Student: The target is the small ribosomal subunit protein bS6, with this sequence: MRQYELMIILDPSQDERTVAPSLDKFLEVVRKDKGDVVKVDVWGKRRLAYPINKKEEGIYAVIDLKCESATVLELDRVLNLNDGVLRTKVLRLDK

The starting design is an 85-residue minibinder: GDDFEEFKKFLEENGIPPGPEGEADVDFKDLEAFIAEDHLGRVTIVLRPRSDKNAPAVIIIPVPAEDAEKLKKIVEEFLKKKRQQ

This is the structural model for those sequences.
Amino acid sequence: MRQYELMIILDPSQDERTVAPSLDKFLEVVRKDKGDVVKVDVWGKRRLAYPINKKEEGIYAVIDLKCESATVLELDRVLNLNDGVLRTKVLRLDK
Amino acid sequence: GDDFEEFKKFLEENGIPPGPEGEADVDFKDLEAFIAEDHLGRVTIVLRPRSDKNAPAVIIIPVPAEDAEKLKKIVEEFLKKKRQQ
């Protein structure tokens, strides 16, 4: 298993209070694959350096994961099918 | 223009396309650069706040793997200039 940092930028129209609960459904992929969701941290609305889908702000959530690469690949894929997700970035932390 | 636009222009002048992605309101004096990989092995330069170990990468710059060390040094030159202002 490897450590990953998953950054999710969500549509700014969403309610920040519901972000962590709404992400939990997607994070079941990690748990089903015997991975670990180490931390879910909602940073809130931030101004973007340039627009994504004409949005000039986004809600940032940061998730620390310990899982297989195939697991985070599937999680990333599923998140990007969601119309409320503007962008995801996955970084490998263990080097 | 703000510091992000200056940074974007600096990267373009140094042949680093596509441009950086991230937050607009960033304190460049607090940033440090690292080479990182994504889950597909693609190489990026990431800028992280030195003041908060728990903060995410605030600027991400996709780069060719063969240029990563060279481009990281170029980015560090920009950050050094900002710390000296």

Where do they meet?

Tutor: Mostly on the target's strands. There bS6 offers nonpolar side chains such as W43, V62 and L91 among charged ones such as E5, R46, R47, R87, K89 and R92. The site also takes in its loop at A49 and Y50 and its helical residues V72 and L73. All structures and binding effects here are computed rather than measured, so they may be mistaken. Each candidate is made from the baseline, the best design so far, and compared with it.

Student: Is the binder substitution R48E predicted to leave binding intact?

Tutor: No, it is predicted to impair binding severely. R48, on the binder's second strand, forms a salt bridge with target E5, and with glutamate there the binder has no reliable placement. Reversing the charge probably turns attraction into repulsion.

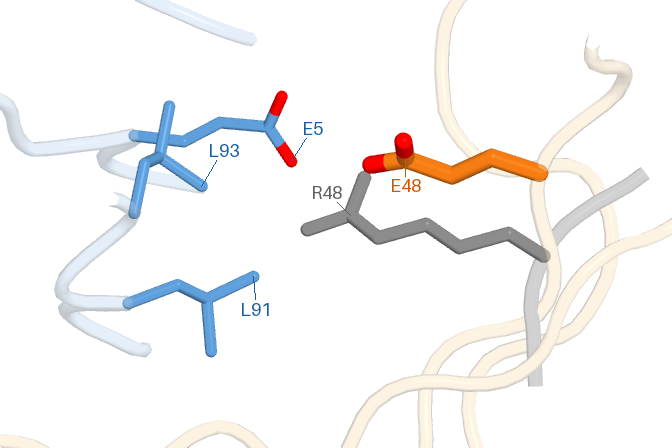
R48E is shown near target E5, L91 and L93, with the old side chain gray, the new one orange and target residues blue. Only one of the repeated predictions is pictured each time, with dashes for its possible hydrogen bonds; the text goes by what most predictions agree on, which may be fewer bonds.

Student: Sort H39E into a predicted bin: stronger binder, weaker binder, or no change.

Tutor: A much weaker binder, as modelled. The binder's loop residue H39 rests against target Y4, V72, L73 and V90, whereas the candidate finds no convincing pose. That largely nonpolar patch is probably a costly place to bury a negative charge.

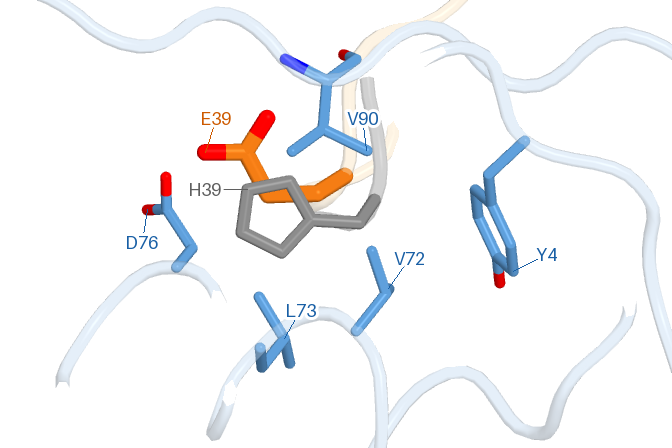
H39E is shown with target Y4, V72, L73, D76 and V90.

Student: How is predicted binding affected by N54I?

Tutor: Very negatively. N54, in a binder loop, only grazes target K39 and W43, yet with isoleucine no dependable complex emerges. Such light contacts do not explain so large a loss.

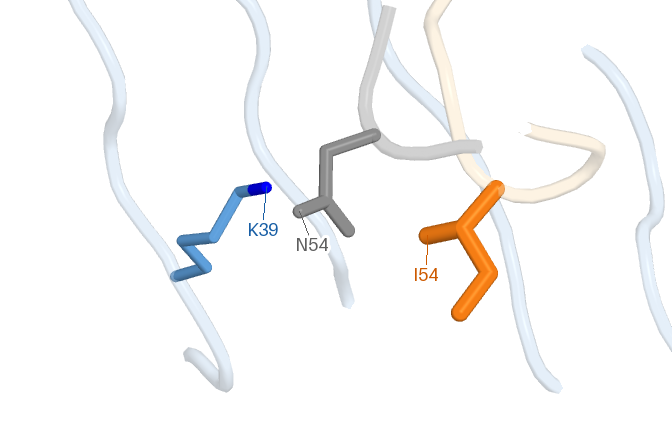
N54I is shown near target K39, with the candidate laid onto the baseline's pose.

Student: Label E23L as a predicted gain, loss, or neutral for binding.

Tutor: A large predicted gain, and it becomes the baseline. The binder's loop residue E23 lies against target R46 and Y60, with a salt bridge to R46. Leucine gives up the bridge, keeps both neighbours and also reaches target W43. Elsewhere, binder P20 meets target Y50, the binder's A57 backbone hydrogen-bonds to target Y60, and binder V58 takes over from A55 against W43. A nonpolar side chain seems to suit this aromatic patch well enough to outweigh the lost charge pair.

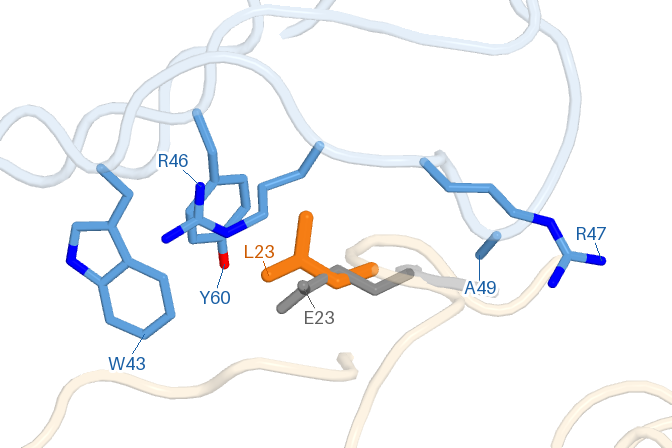
E23L is shown with target W43, R46, R47, A49 and Y60.

Student: Is G19K expected to leave binding intact?

Tutor: Yes, essentially untouched in the prediction. The binder's loop glycine hardly reaches target Y50, while lysine lies against it. An added contact need not bring a benefit, and the baseline keeps G19.

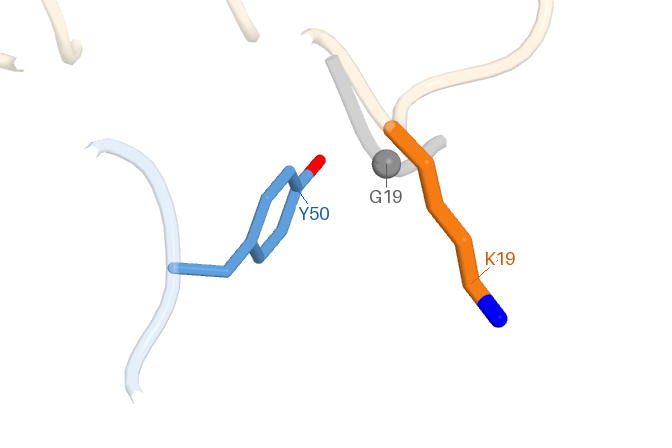
G19K is shown beside target Y50.

Student: Where do the predictions put E37D with D38H: stronger, weaker, or unchanged?

Tutor: Much weaker. On the binder's first strand, E37 makes a backbone hydrogen bond and a salt bridge with target R92, while D38 only brushes target V90, L91 and R92. The candidate has no trustworthy pose. The shorter aspartate may meet R92 poorly, but the two substitutions cannot be separated here.

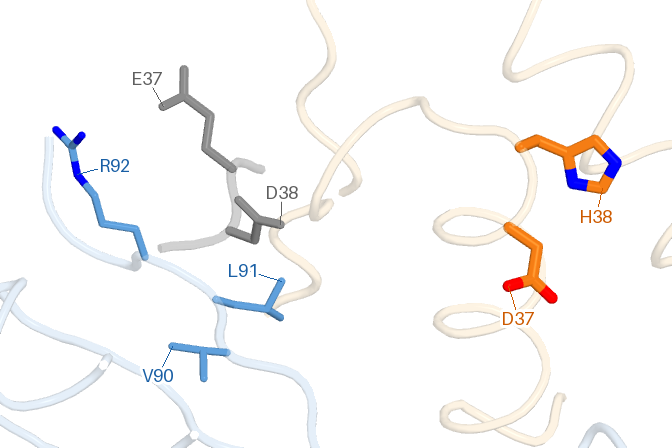
E37D and D38H are shown near target V90, L91 and R92, with the candidate laid onto the baseline's pose.

Student: What does V46W do to modelled binding?

Tutor: It lowers it sharply. V46, on the binder's second strand, sits against target L91. Tryptophan touches target R92 and L93 as well, but its bulk may crowd a place where the small valine already fits.

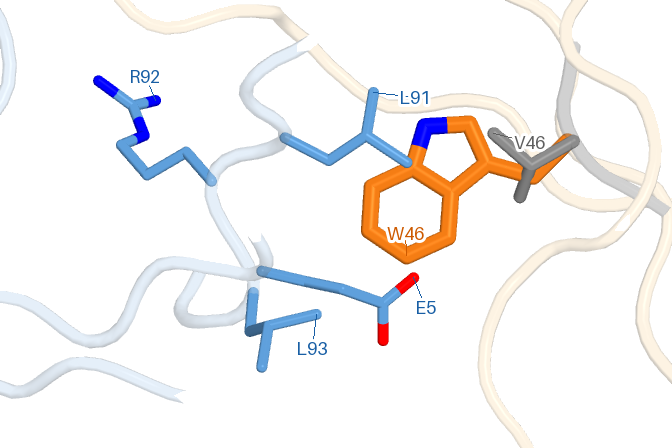
V46W is shown with target E5, L91, R92 and L93.

Student: Is E21D with V58M a predicted gain, loss, or neutral?

Tutor: A predicted loss. The binder's loop residue E21 forms a salt bridge with target R87 and leans on K89; aspartate bridges to both and hydrogen-bonds to target Y50. On the binder's third strand, methionine touches target W43 as V58 does. Binder F4 gains contact with Y50, and A55 with W43, but binder K8 and P20 leave Y50, and G22 loses its backbone hydrogen bond to target A49. That rearrangement may be the cost, though neither substitution can be blamed alone.

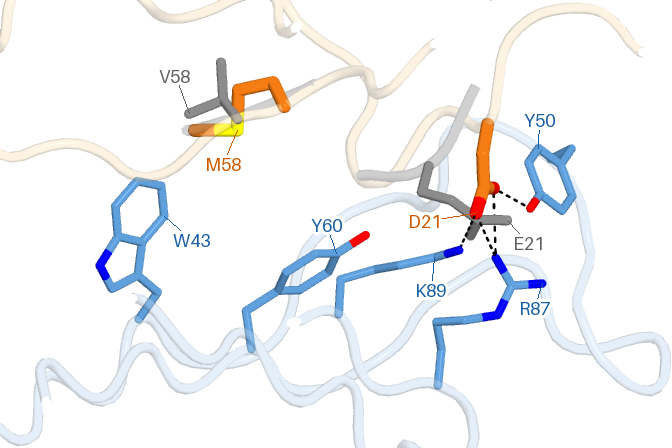
E21D and V58M are shown with target W43, Y50, Y60, R87 and K89.

Student: Does predicted binding stay intact with G22I?

Tutor: No, it is badly impaired. Isoleucine touches target A49 but lacks the glycine's backbone hydrogen bond to it. Binder K8 and P20 also come off target Y50, and binder D25 stops resting on target R47. Glycine probably allows a close-fitting loop shape that a branched side chain disturbs.

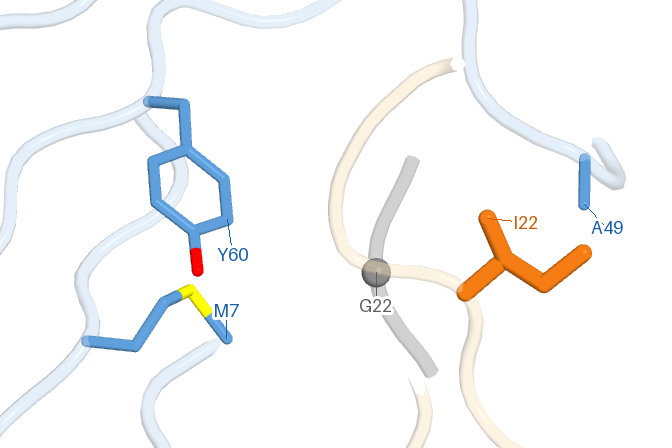
G22I is shown with target M7, A49 and Y60.

Student: Sort R48N by its prediction: stronger binder, weaker binder, or no change.

Tutor: A weaker binder, as computed. The short, neutral asparagine loses the salt bridge to target E5 and finds no lasting contact. New contacts from binder D25 to target R46 and binder P56 to E5 apparently do not compensate. Together with R48E, this suggests that removing the positive charge hurts and reversing it hurts more.

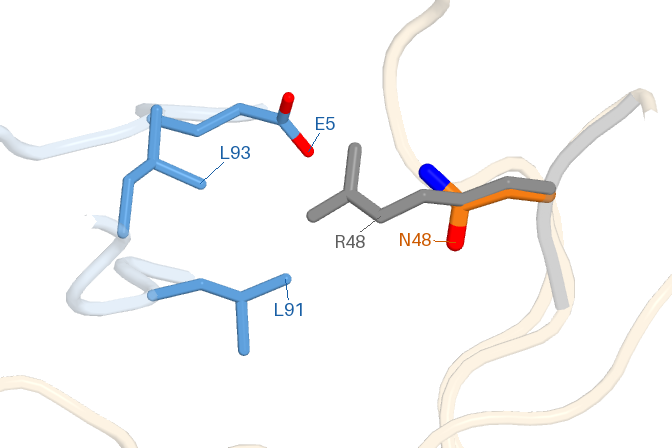
R48N is shown with target E5, L91 and L93.

Student: How is binding expected to respond to E21D with P56I?

Tutor: Very negatively. Binder D21 forms salt bridges with target R87 and K89, where E21 bridges only to R87, and isoleucine touches target W43 and V62 just as the proline does. The contacts do not explain the drop. Losing proline's rigidity in that binder loop might matter, but so might E21D, which appears in both losing pairs.

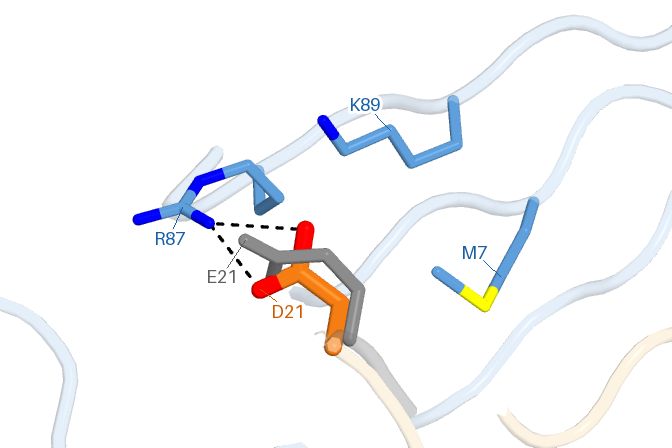
E21D is shown with target M7, R87 and K89.

Student: Label A55K with I60Y as a computed gain, loss, or neutral.

Tutor: A computed gain, and both join E23L in the baseline. On the binder's third strand, I60 lies against target K89 and L91; tyrosine keeps these and extends to target M7. Binder loop position 55 has no stable target contact before or after. The ring's wider coverage is a plausible reason, but neither substitution is tested alone.

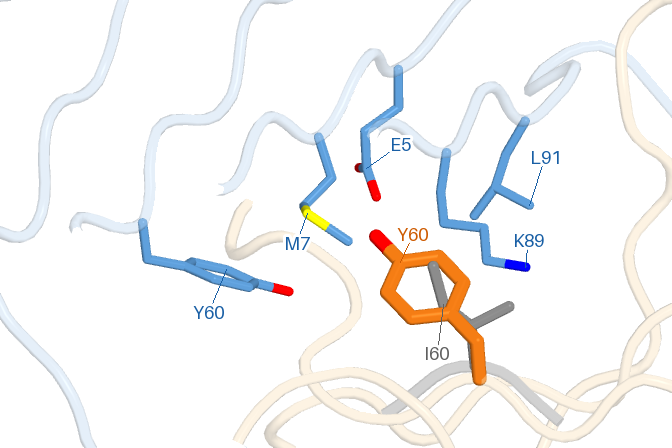
Binder I60Y is shown with target E5, M7, Y60, K89 and L91.

Student: Does D25E leave modelled binding intact?

Tutor: No, it impairs it. In this baseline, the binder's loop residue D25 holds target R46 through a backbone hydrogen bond and a salt bridge, and rests on target R47. Glutamate retains only the R47 contact. Since the charge is the same, the extra length probably spoils the fit.

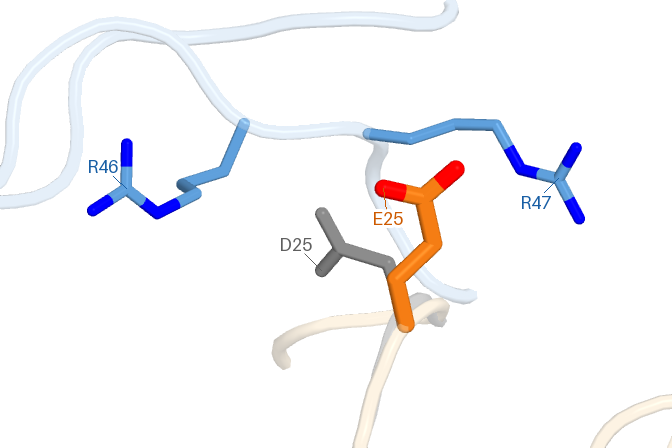
D25E is shown with target R46 and R47.

Student: Which predicted bin takes D25Q: stronger, weaker, or no change?

Tutor: Weaker. Glutamine likewise stays against target R47 and loses the links to R46. It is about as long as glutamate but uncharged, so both results suggest that the short aspartate has the geometry this spot needs.

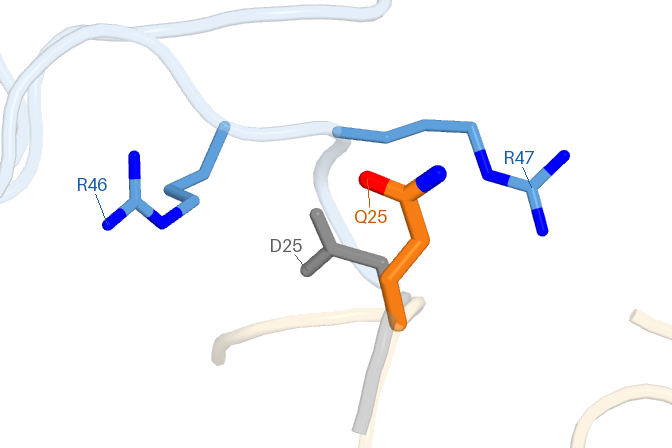
D25Q is shown with target R46 and R47.

Student: How is predicted binding affected by P17K?

Tutor: Positively, and it is carried into the baseline. Neither proline nor lysine at this binder loop position makes a lasting contact with the target, so the contacts do not explain the gain. An effect on loop flexibility or overall charge is only a guess.

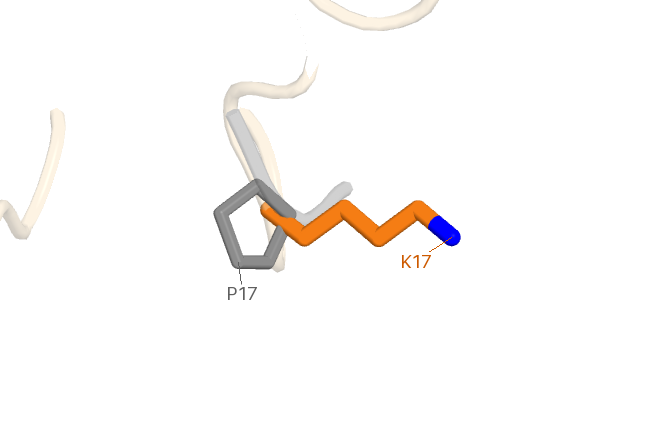
P17K is shown with no target residue close enough to be drawn.

Student: Is H39T modelled as a gain, a loss, or neutral?

Tutor: Neutral, so the baseline keeps H39. Threonine still sits against target Y4, L73 and V90, though it lacks histidine's contact with V72 and backbone hydrogen bond to V90. Set beside H39E, this suggests that the patch accepts a smaller, uncharged residue much more readily than an acid.

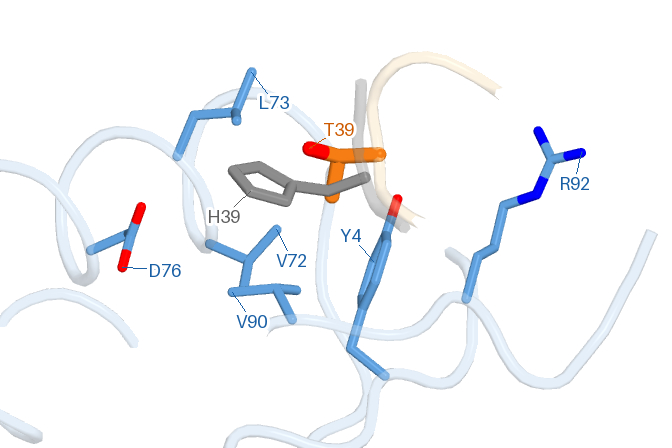
H39T is shown with target Y4, V72, L73, D76, V90 and R92.

Student: Is binding predicted to remain intact with D38W?

Tutor: No, it is predicted to suffer. Binder D38 only skims target V90, L91 and R92, while tryptophan settles against target K89. The contacts give no clear cause, although a large ring may be awkward beside binder E37's backbone pairing with target R92.

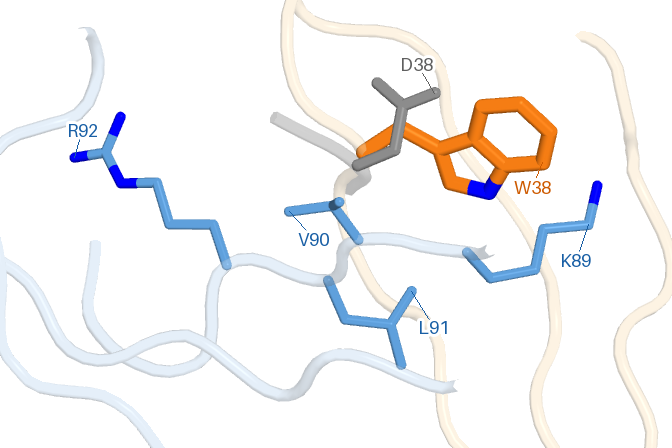
D38W is shown with target K89, V90, L91 and R92.

Student: Sort L23M with L40I: is the expected binding stronger, weaker, or unchanged?

Tutor: Much weaker. Methionine keeps target W43 and Y60, and the binder backbone at 22 and 23 gains hydrogen bonds to that tyrosine, but leucine's contact with target R46 goes. Binder D25 also loses its hold on R46 and pairs with target R47, while binder P56 picks up target E5. Binder loop position 40 scarcely reaches target L73 either way. Letting go of R46 may be the cost, as with the D25 substitutions, but L40I cannot be ruled out.

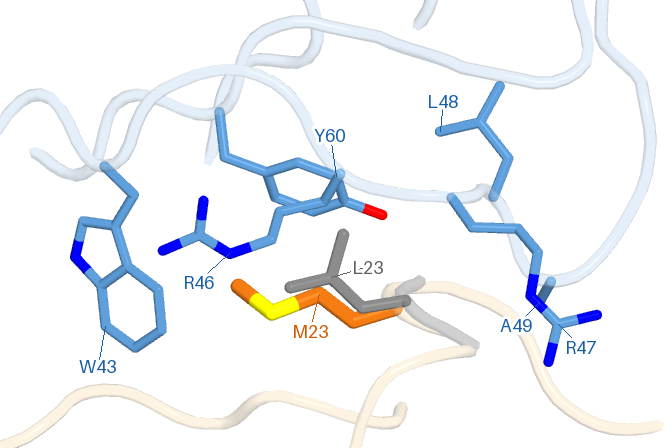
L23M is shown with target W43, R46, R47, L48, A49 and Y60.

Student: How is computed binding affected by D2S?

Tutor: It isn't, really. D2, near the binder's N-terminus, forms a salt bridge with target R47, and serine makes no persistent contact. A charge pair at a potentially mobile chain end may be worth little. The baseline keeps D2.

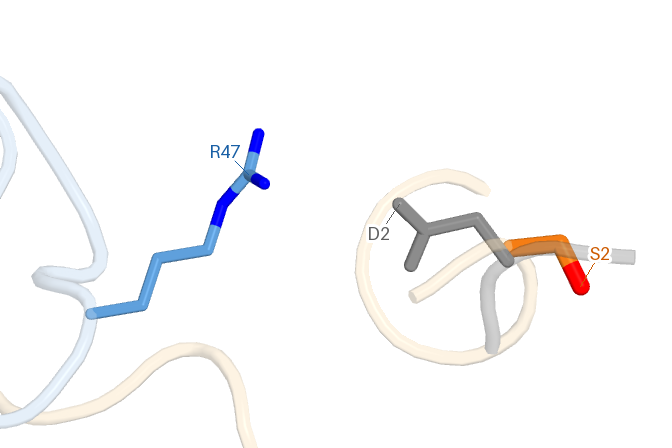
D2S is shown near target R47.

Student: Which design comes out best overall?

Tutor: The one carrying P17K, E23L, A55K and I60Y. It is predicted to bind far better than the starting design, and its interface is modelled with confidence. Its sequence is: GDDFEEFKKFLEENGIKPGPEGLADVDFKDLEAFIAEDHLGRVTIVLRPRSDKNKPAVIYIPVPAEDAEKLKKIVEEFLKKKRQQ

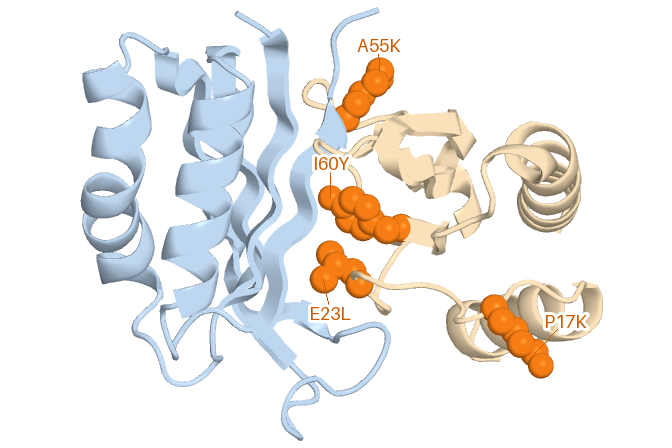
The whole final complex is shown with the target pale blue, the binder pale orange and the side chains from P17K, E23L, A55K and I60Y as orange spheres.

Student: So what does this target want from a binder?

Tutor: The predictions favor a closely fitted binder loop from 21 to 25. It has glutamate at 21 facing target R87 and K89, glycine at 22 and alanine at 24 pairing their backbones with target A49 and R47, leucine at 23 against target W43, R46 and Y60, and a short aspartate at 25 holding R46.

Along the binder's strands, they favor E37 paired with target R92, a small valine at 46 against target L91, and a positive arginine at 48 opposite target E5. Binder position 39 takes histidine or threonine against target Y4, L73 and V90. Tyrosine at binder 60, reaching target M7, is favored together with lysine at 55. Lysine at binder 17 and asparagine at 54 are also preferred, for reasons the contacts leave open.

The predictions disfavor acids at binder 39 and 48, bulky residues at 22, 38 and 46, and longer side chains at 25. Several candidates add contacts and fare no better, so the favored course is to extend nonpolar contact while preserving the loop's backbone hydrogen bonds and the salt bridges from binder D25 and R48.